The target is a DUF952 domain-containing protein from Mycobacteriales.

Target sequence: MCRVSRQAGLPDRQARRMYPHSTPKPPVLLHLCSAAEWQAISAEGEHRPDSLGSVGFVHLSTPEQVHLPANRLFAGRTDLVLLHIDPARLTDPVRWEPGLPTDPEAMVFPHLYGPLPAEAVRDVTPYRPGPDGRFAPFDQPT

Starting minibinder: PPSPSVEPFWRNGDDSPEAFEFMYELLYQAVRRDYGPDSSPSTLSDAEAADVARDMLARGLAGKGPTAADIERQAQRLLAYVERKR

Structure prediction before any mutation:
Amino acid sequence: MCRVSRQAGLPDRQARRMYPHSTPKPPVLLHLCSAAEWQAISAEGEHRPDSLGSVGFVHLSTPEQVHLPANRLFAGRTDLVLLHIDPARLTDPVRWEPGLPTDPEAMVFPHLYGPLPAEAVRDVTPYRPGPDGRFAPFDQPT
Amino acid sequence: PPSPSVEPFWRNGDDSPEAFEFMYELLYQAVRRDYGPDSSPSTLSDAEAADVARDMLARGLAGKGPTAADIERQAQRLLAYVERKR
């Protein structure tokens, strides 16, 4: 049976708006930061991390890959949140570029070439390591 | 504590694997931006890798107080890490 007909095909289709919570969510991008950083971003209206100066972009991730930077860069942290980013609210380009050679082969990561607007954040969820101290891929609710 | 950033790396003398991995990722991206997609910190000459490291640190720390000598010292710490990954 075809479930593809319920996936987002074209932006702004009226049919998608008529199926709250019963359709697959649009693709979501994630930004990993601390809860304290989110408080600052929300108060200031945008996020300009040091990477924006250093390499020109803000790191984003898909739900299937976000555990990779979490385990590499934030091992054992219990104060992290995921910012759920609506790509339609981003005005600067997102480029899908390779990460490190140690990442899975052919994997690309979304890099936002500009500041992250607070209004692009549509949800904020805690992101905690499991009992072994390791983060798992983020499992989107359906 | 905030996400990994350029400032904690140089101010605190942070030697954690996480801090070095973050700095290595930034360097790797800067090298590919400047020298093309087949380039890495390991494929550049020492002088070229040092130039990229200094530039990215200077841009990330702009207005935060480091001297040129601080930038040089931290670039060399990062390049030593690159050598260890070979």

All structures and binding outcomes here are computed predictions, not laboratory measurements.

What does V6I do, given that the binder's Val6 rests against the target's Asp50 and hydrogen-bonds to it through the backbone? The mutation is predicted to be beneficial, and this mutant becomes the current lead. Ile6 keeps both contacts, while the binder's Arg33 replaces its Met56 as a hydrogen-bond partner of target Ser54. The extra methyl group may improve the local fit.

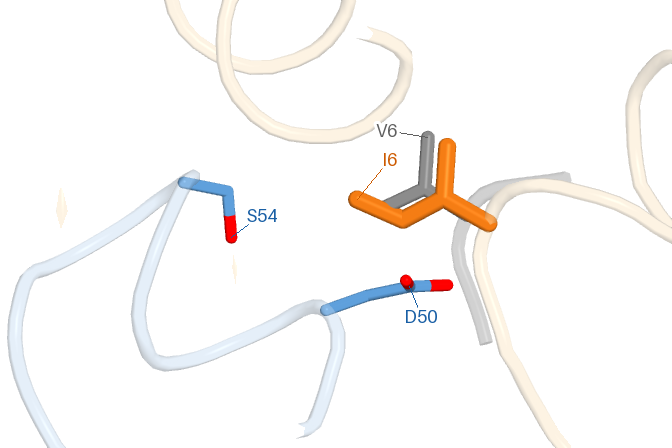
V6I, with the old side chain in gray, the new one in orange, and target Asp50 and Ser54 in blue. Dashes in these pictures mark polar contacts in a single prediction; some don't hold up in repeat predictions, and the text doesn't count them.

How about K64H, at a binder loop lysine with no steady target contact in the current lead? The mutant is inferior by the score. His64 grazes target Asp50, and contacts with target Phe74, Leu100 and Ser54 disappear elsewhere. Lysine, which formed a salt bridge with Asp50 in the starting design, may still supply useful charge.

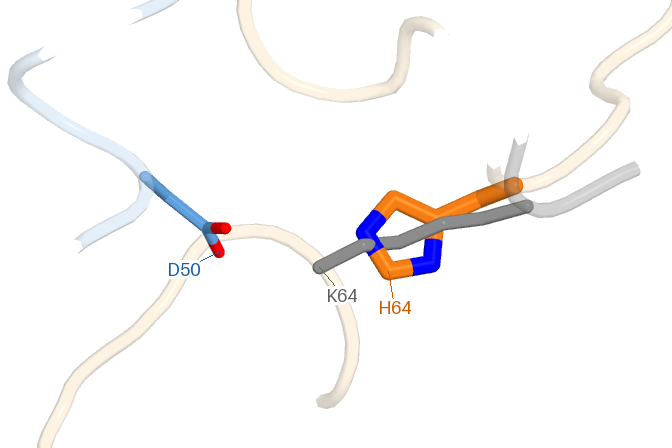
K64H beside target Asp50.

What if F22N, L26Y and R32A are combined in the binder's second helix? Phe22 lies against target Leu73, Leu26 against target Ser51 and Val55, and Arg32 hydrogen-bonds to the target backbone at Pro98 and Gly99. The set is predicted to be strongly deleterious. The binder can no longer be placed reliably, so its new contacts are unknown. Lost packing, crowding and missing hydrogen bonds could each contribute.

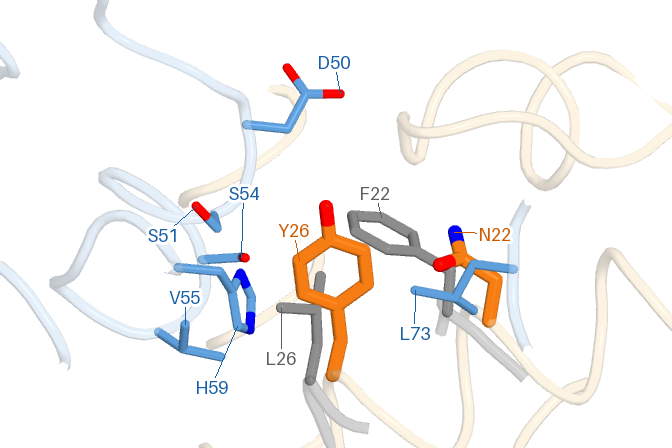
L26Y and F22N, with target residues including Ser51, Val55 and Leu73.

And R32I alone, replacing the binder arginine that both touches target Pro98 and bonds to the backbone there? By the score, this mutant is far inferior. Its position on the target is uncertain. Isoleucine's short hydrocarbon side chain cannot donate hydrogen bonds to backbone carbonyls, a plausible cause.

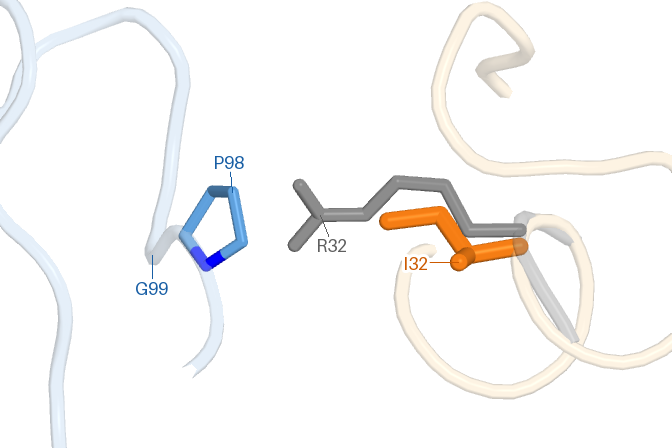
R32I laid onto the earlier pose, with target Pro98 and Gly99.

What follows from E18R, where the binder's Glu18 leans on target Leu73? The charge reversal is predicted to be highly deleterious. No dependable complex emerges, perhaps because the nearby target Arg72 and Arg77 repel another arginine.

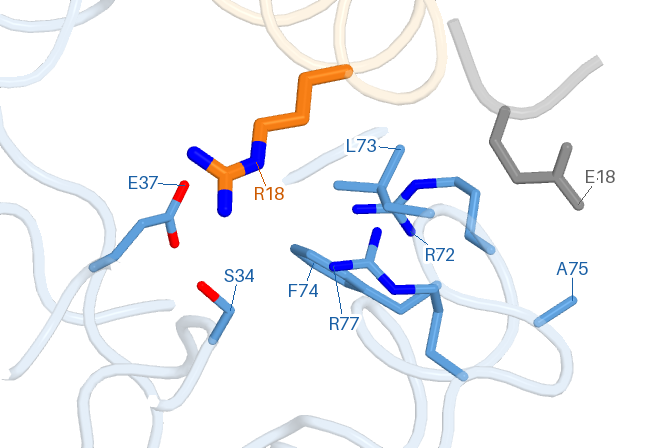
E18R overlaid on the earlier pose, near target Arg72, Leu73 and Arg77.

How does S5R fare, at a binder loop serine that only brushes target Asp50? It is far inferior by the score. Although arginine could in principle pair with aspartate, the model finds no convincing placement. The loop may lack room for so long a side chain.

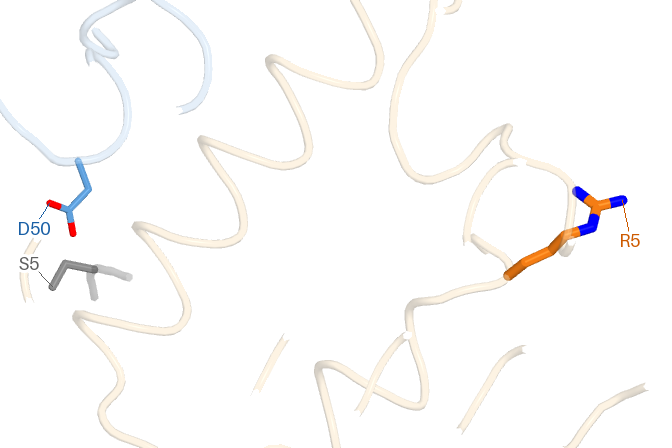
S5R laid onto the earlier pose, beside target Asp50.

In the binder's third helix, Arg59 lightly touches target Gly53 and Ser54, so what does R59E do? The prediction is strongly deleterious, with no reliable binding mode. Such faint contacts do not explain the loss, though added negative charge in the region of target Asp50 might matter.

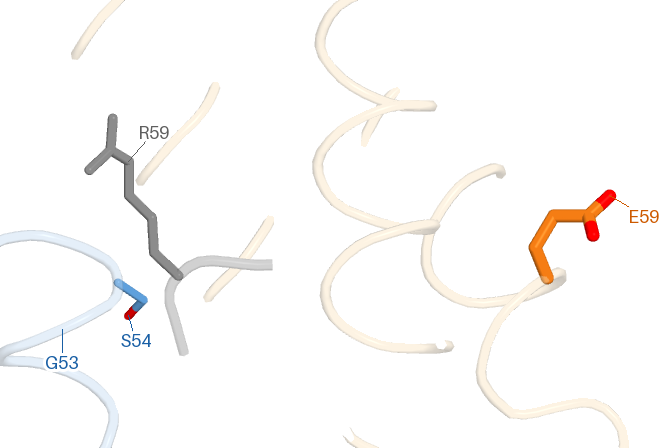
R59E on the earlier pose, with target Gly53 and Ser54.

What happens when E18F offers target Leu73 an aromatic ring in place of the binder's glutamate? This mutant falls far inferior to the current lead by the score. Its docking is unresolved. A ring can suit a leucine neighbor, but glutamate's charge or slimmer shape may count for more here.

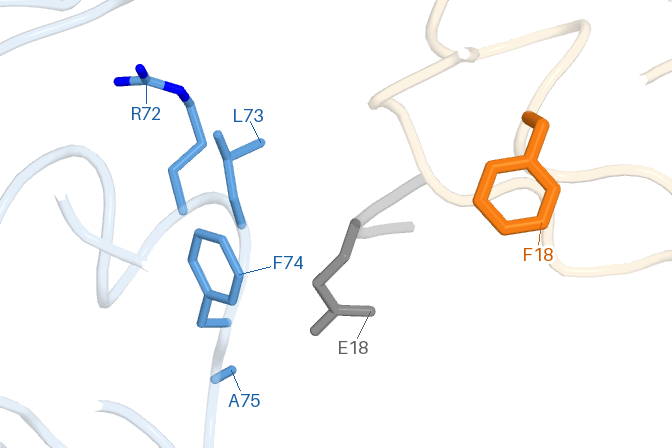
E18F superimposed on the earlier pose, with target Arg72, Leu73 and Phe74.

What of P1L, P4H and R32E together? The binder's Pro1 backbone bonds to target Arg77, its Pro4 sits against target Phe74, and its Arg32 holds target Pro98 and Gly99. The trio is predicted to be severely deleterious and yields no trustworthy interface. Given R32I, losing the arginine could suffice, so the proline mutations cannot be judged separately.

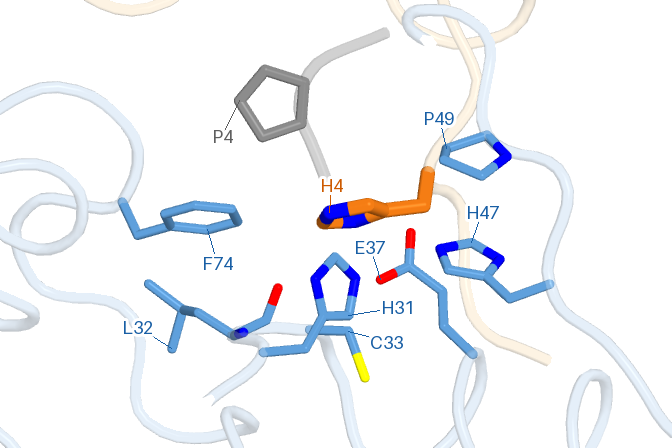
P4H on the earlier pose, with target residues including Glu37, Pro49 and Phe74.

How does the binder respond to R59P, at the arginine that skims target Gly53 and Ser54? The score marks it as far inferior. No clear arrangement is predicted. Proline may disrupt the third helix, but since glutamate also fares badly, the loss of arginine itself could explain both results.

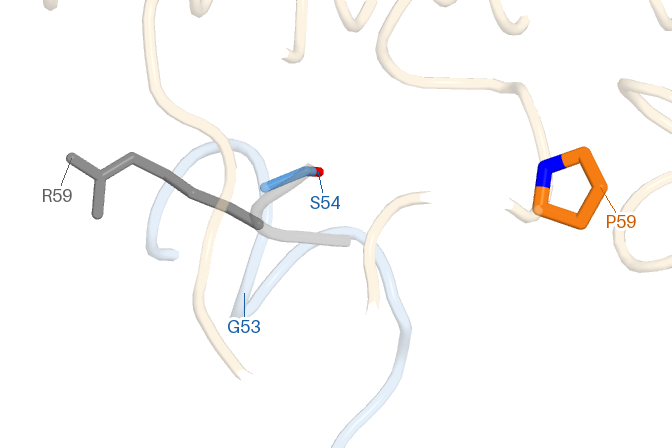
R59P overlaid on the earlier pose, near target Gly53 and Ser54.

What does E18W bring to the spot where the binder's Glu18 meets target Leu73? It is predicted to be very deleterious, leaving the binder without a well-defined position. Arginine, phenylalanine and tryptophan all add bulk and remove a negative charge near target Arg72, and either change could be responsible.

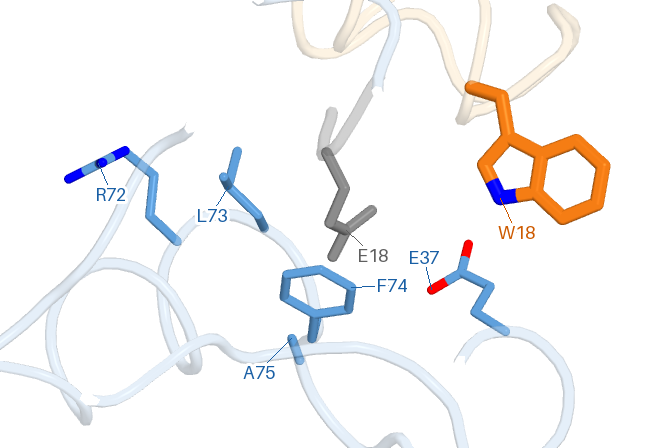
E18W laid onto the earlier pose, with target Arg72, Leu73 and Phe74.

What comes of combining P4L, E25T and Q29H? The binder's Pro4 contacts target Phe74, and its Glu25 forms a salt bridge with target Arg72 while touching Leu100. Its Gln29 lies on target Phe57 and bonds to the Pro98 backbone. The mutant is greatly inferior by the score, and its contacts cannot be read with confidence. Threonine cannot keep the salt bridge, which is one possible cause among several.

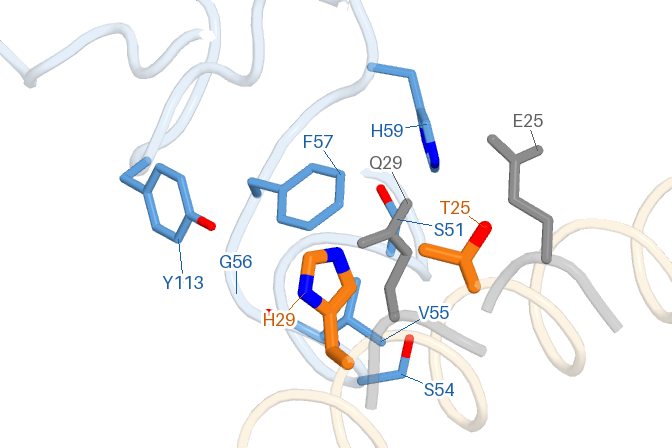
Q29H and E25T on the earlier pose, with target residues including Val55, Phe57 and His59.

What about G60K, where the binder's Gly60 just reaches target Asp50, Gly53 and Ser54? A strongly deleterious effect is predicted. The partners settle into no credible complex. Glycine probably lets the helix approach more closely than a lysine would allow.

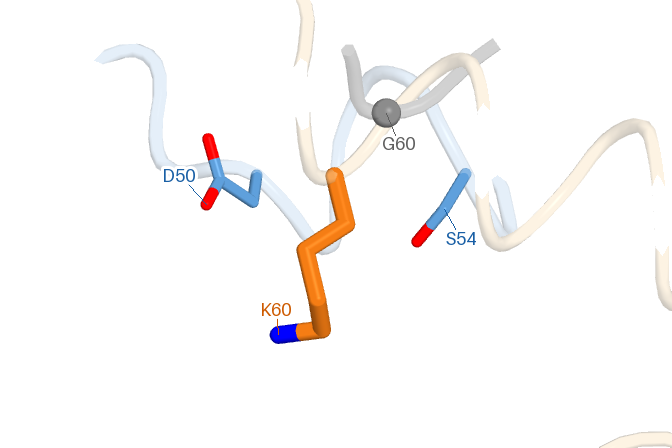
G60K superimposed on the earlier pose, with target Asp50 and Ser54.

What does Q29H do by itself, at the binder glutamine that meets target Phe57 and the Pro98 backbone? The mutant is superior by the score and becomes the current lead, carrying V6I with it. His29 gives up the hydrogen bond and nestles against target Phe57 and Gly99, where a flat ring may fit well. The binder's Glu25 gains contact with target His59, while its Tyr24 loses target Leu100. The earlier loss with Q29H therefore seems to depend on P4L, E25T or both.

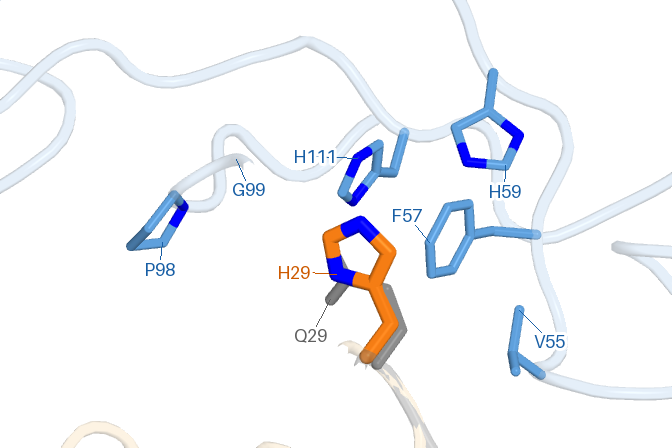
Q29H among target residues including Phe57, His59, Pro98 and Gly99.

How do E7V, Y28W and M56R perform as a group? The binder's Tyr28 rests on target Leu100 and Pro101, its Glu7 grazes target Asp50, and its Met56 brushes target Ser54 and Val55. Together they are predicted to be highly deleterious. No placement is dependable. Tryptophan may be too large for the tyrosine's site, but none of these mutations is tested alone.

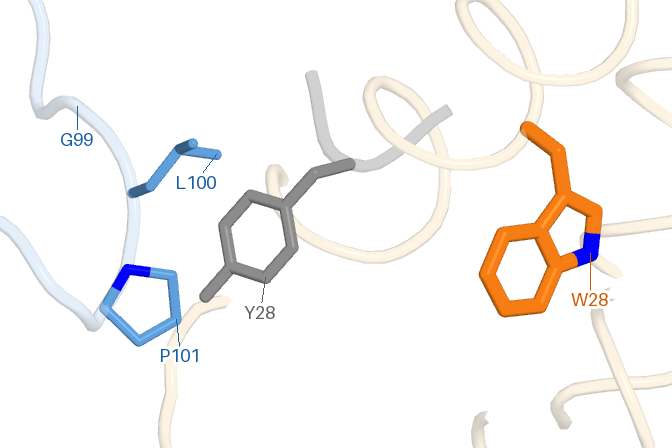
Y28W on the earlier pose, with target Gly99, Leu100 and Pro101.

What is the effect of S3T, which adds a methyl group to the binder serine that hydrogen-bonds to target Glu37 and touches Phe74? By the score, the result is far inferior. The binder shifts, Thr3 has no lasting contact, and the binder's Pro1 lets go of target Arg77. The branched side chain may fit poorly with the rest of this particular sequence.

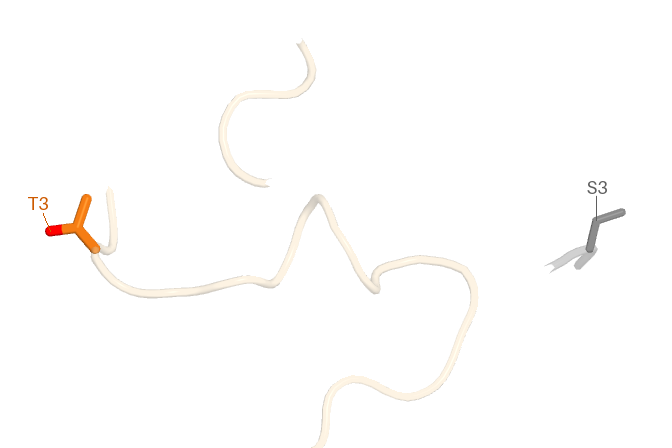
S3T, with the old binder laid onto the new pose and no target residue close enough to draw.

And if S3T comes with P8S and S42A? The binder's Ser3 contacts target Glu37 and Phe74, whereas its Pro8, in the first helix, and Ser42, in a loop, have no steady target partner. The combination is predicted to be strongly beneficial and becomes the current lead. Thr3 lies against target Phe74 and hydrogen-bonds to Arg77, which the binder's Pro1 and Pro2 release. The binder's Phe22 gains contact with target Asp50. Since S3T alone is deleterious in the predictions, one or both companions must matter. Removing Pro8 might let the start of the chain settle differently, but the contacts do not establish this.

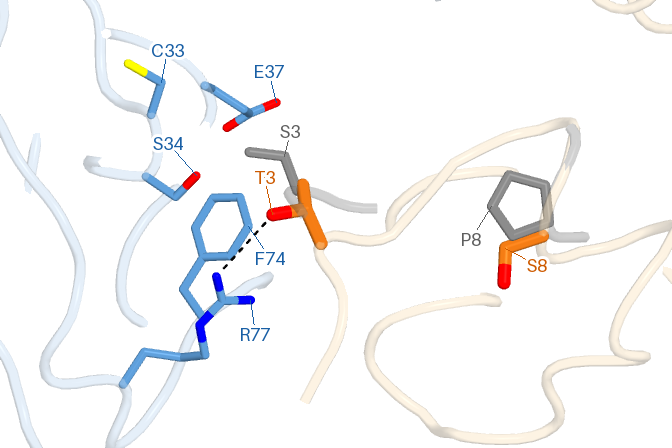
S3T and P8S, with target residues including Glu37, Phe74 and Arg77.

That mutant is the best design overall, far superior to the start by the score and with a confidently predicted interface. It carries S3T, V6I, P8S, Q29H and S42A.

Final sequence: PPTPSIESFWRNGDDSPEAFEFMYELLYHAVRRDYGPDSSPATLSDAEAADVARDMLARGLAGKGPTAADIERQAQRLLAYVERKR

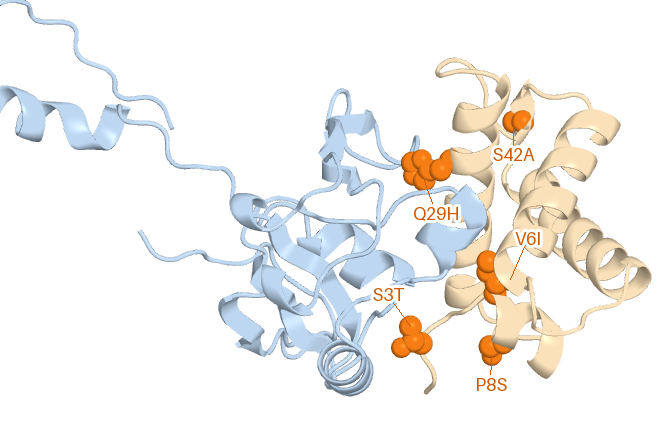
The final complex, with the target pale blue, the binder pale orange and side chains that differ from the start as orange spheres.

Against this target, the predictions favor an interface carried by the binder's N-terminal segment and second helix. In the former, Thr3 and Pro4 cover target Phe74, and isoleucine is preferred over valine at position 6, beside target Asp50. Threonine at position 3 is favored only in the company of P8S and S42A.

Along the second helix, the predictions favor glutamate at 18 beside target Leu73, a histidine ring at 29 against target Phe57 and Gly99, and a long arginine at 32 reaching target Pro98. The best design also keeps Glu25 paired with target Arg72, Arg33 bonded to the target's Ser54 backbone, and the packing side chains of Glu21, Phe22, Leu26 and Tyr28, though none of these is tested singly.

The predictions argue against bulky, non-acidic residues at binder position 18, long basic side chains at 5 and 60, and replacing the binder's Arg32, Arg59 or Lys64. Even positions with little direct target contact can be costly to change.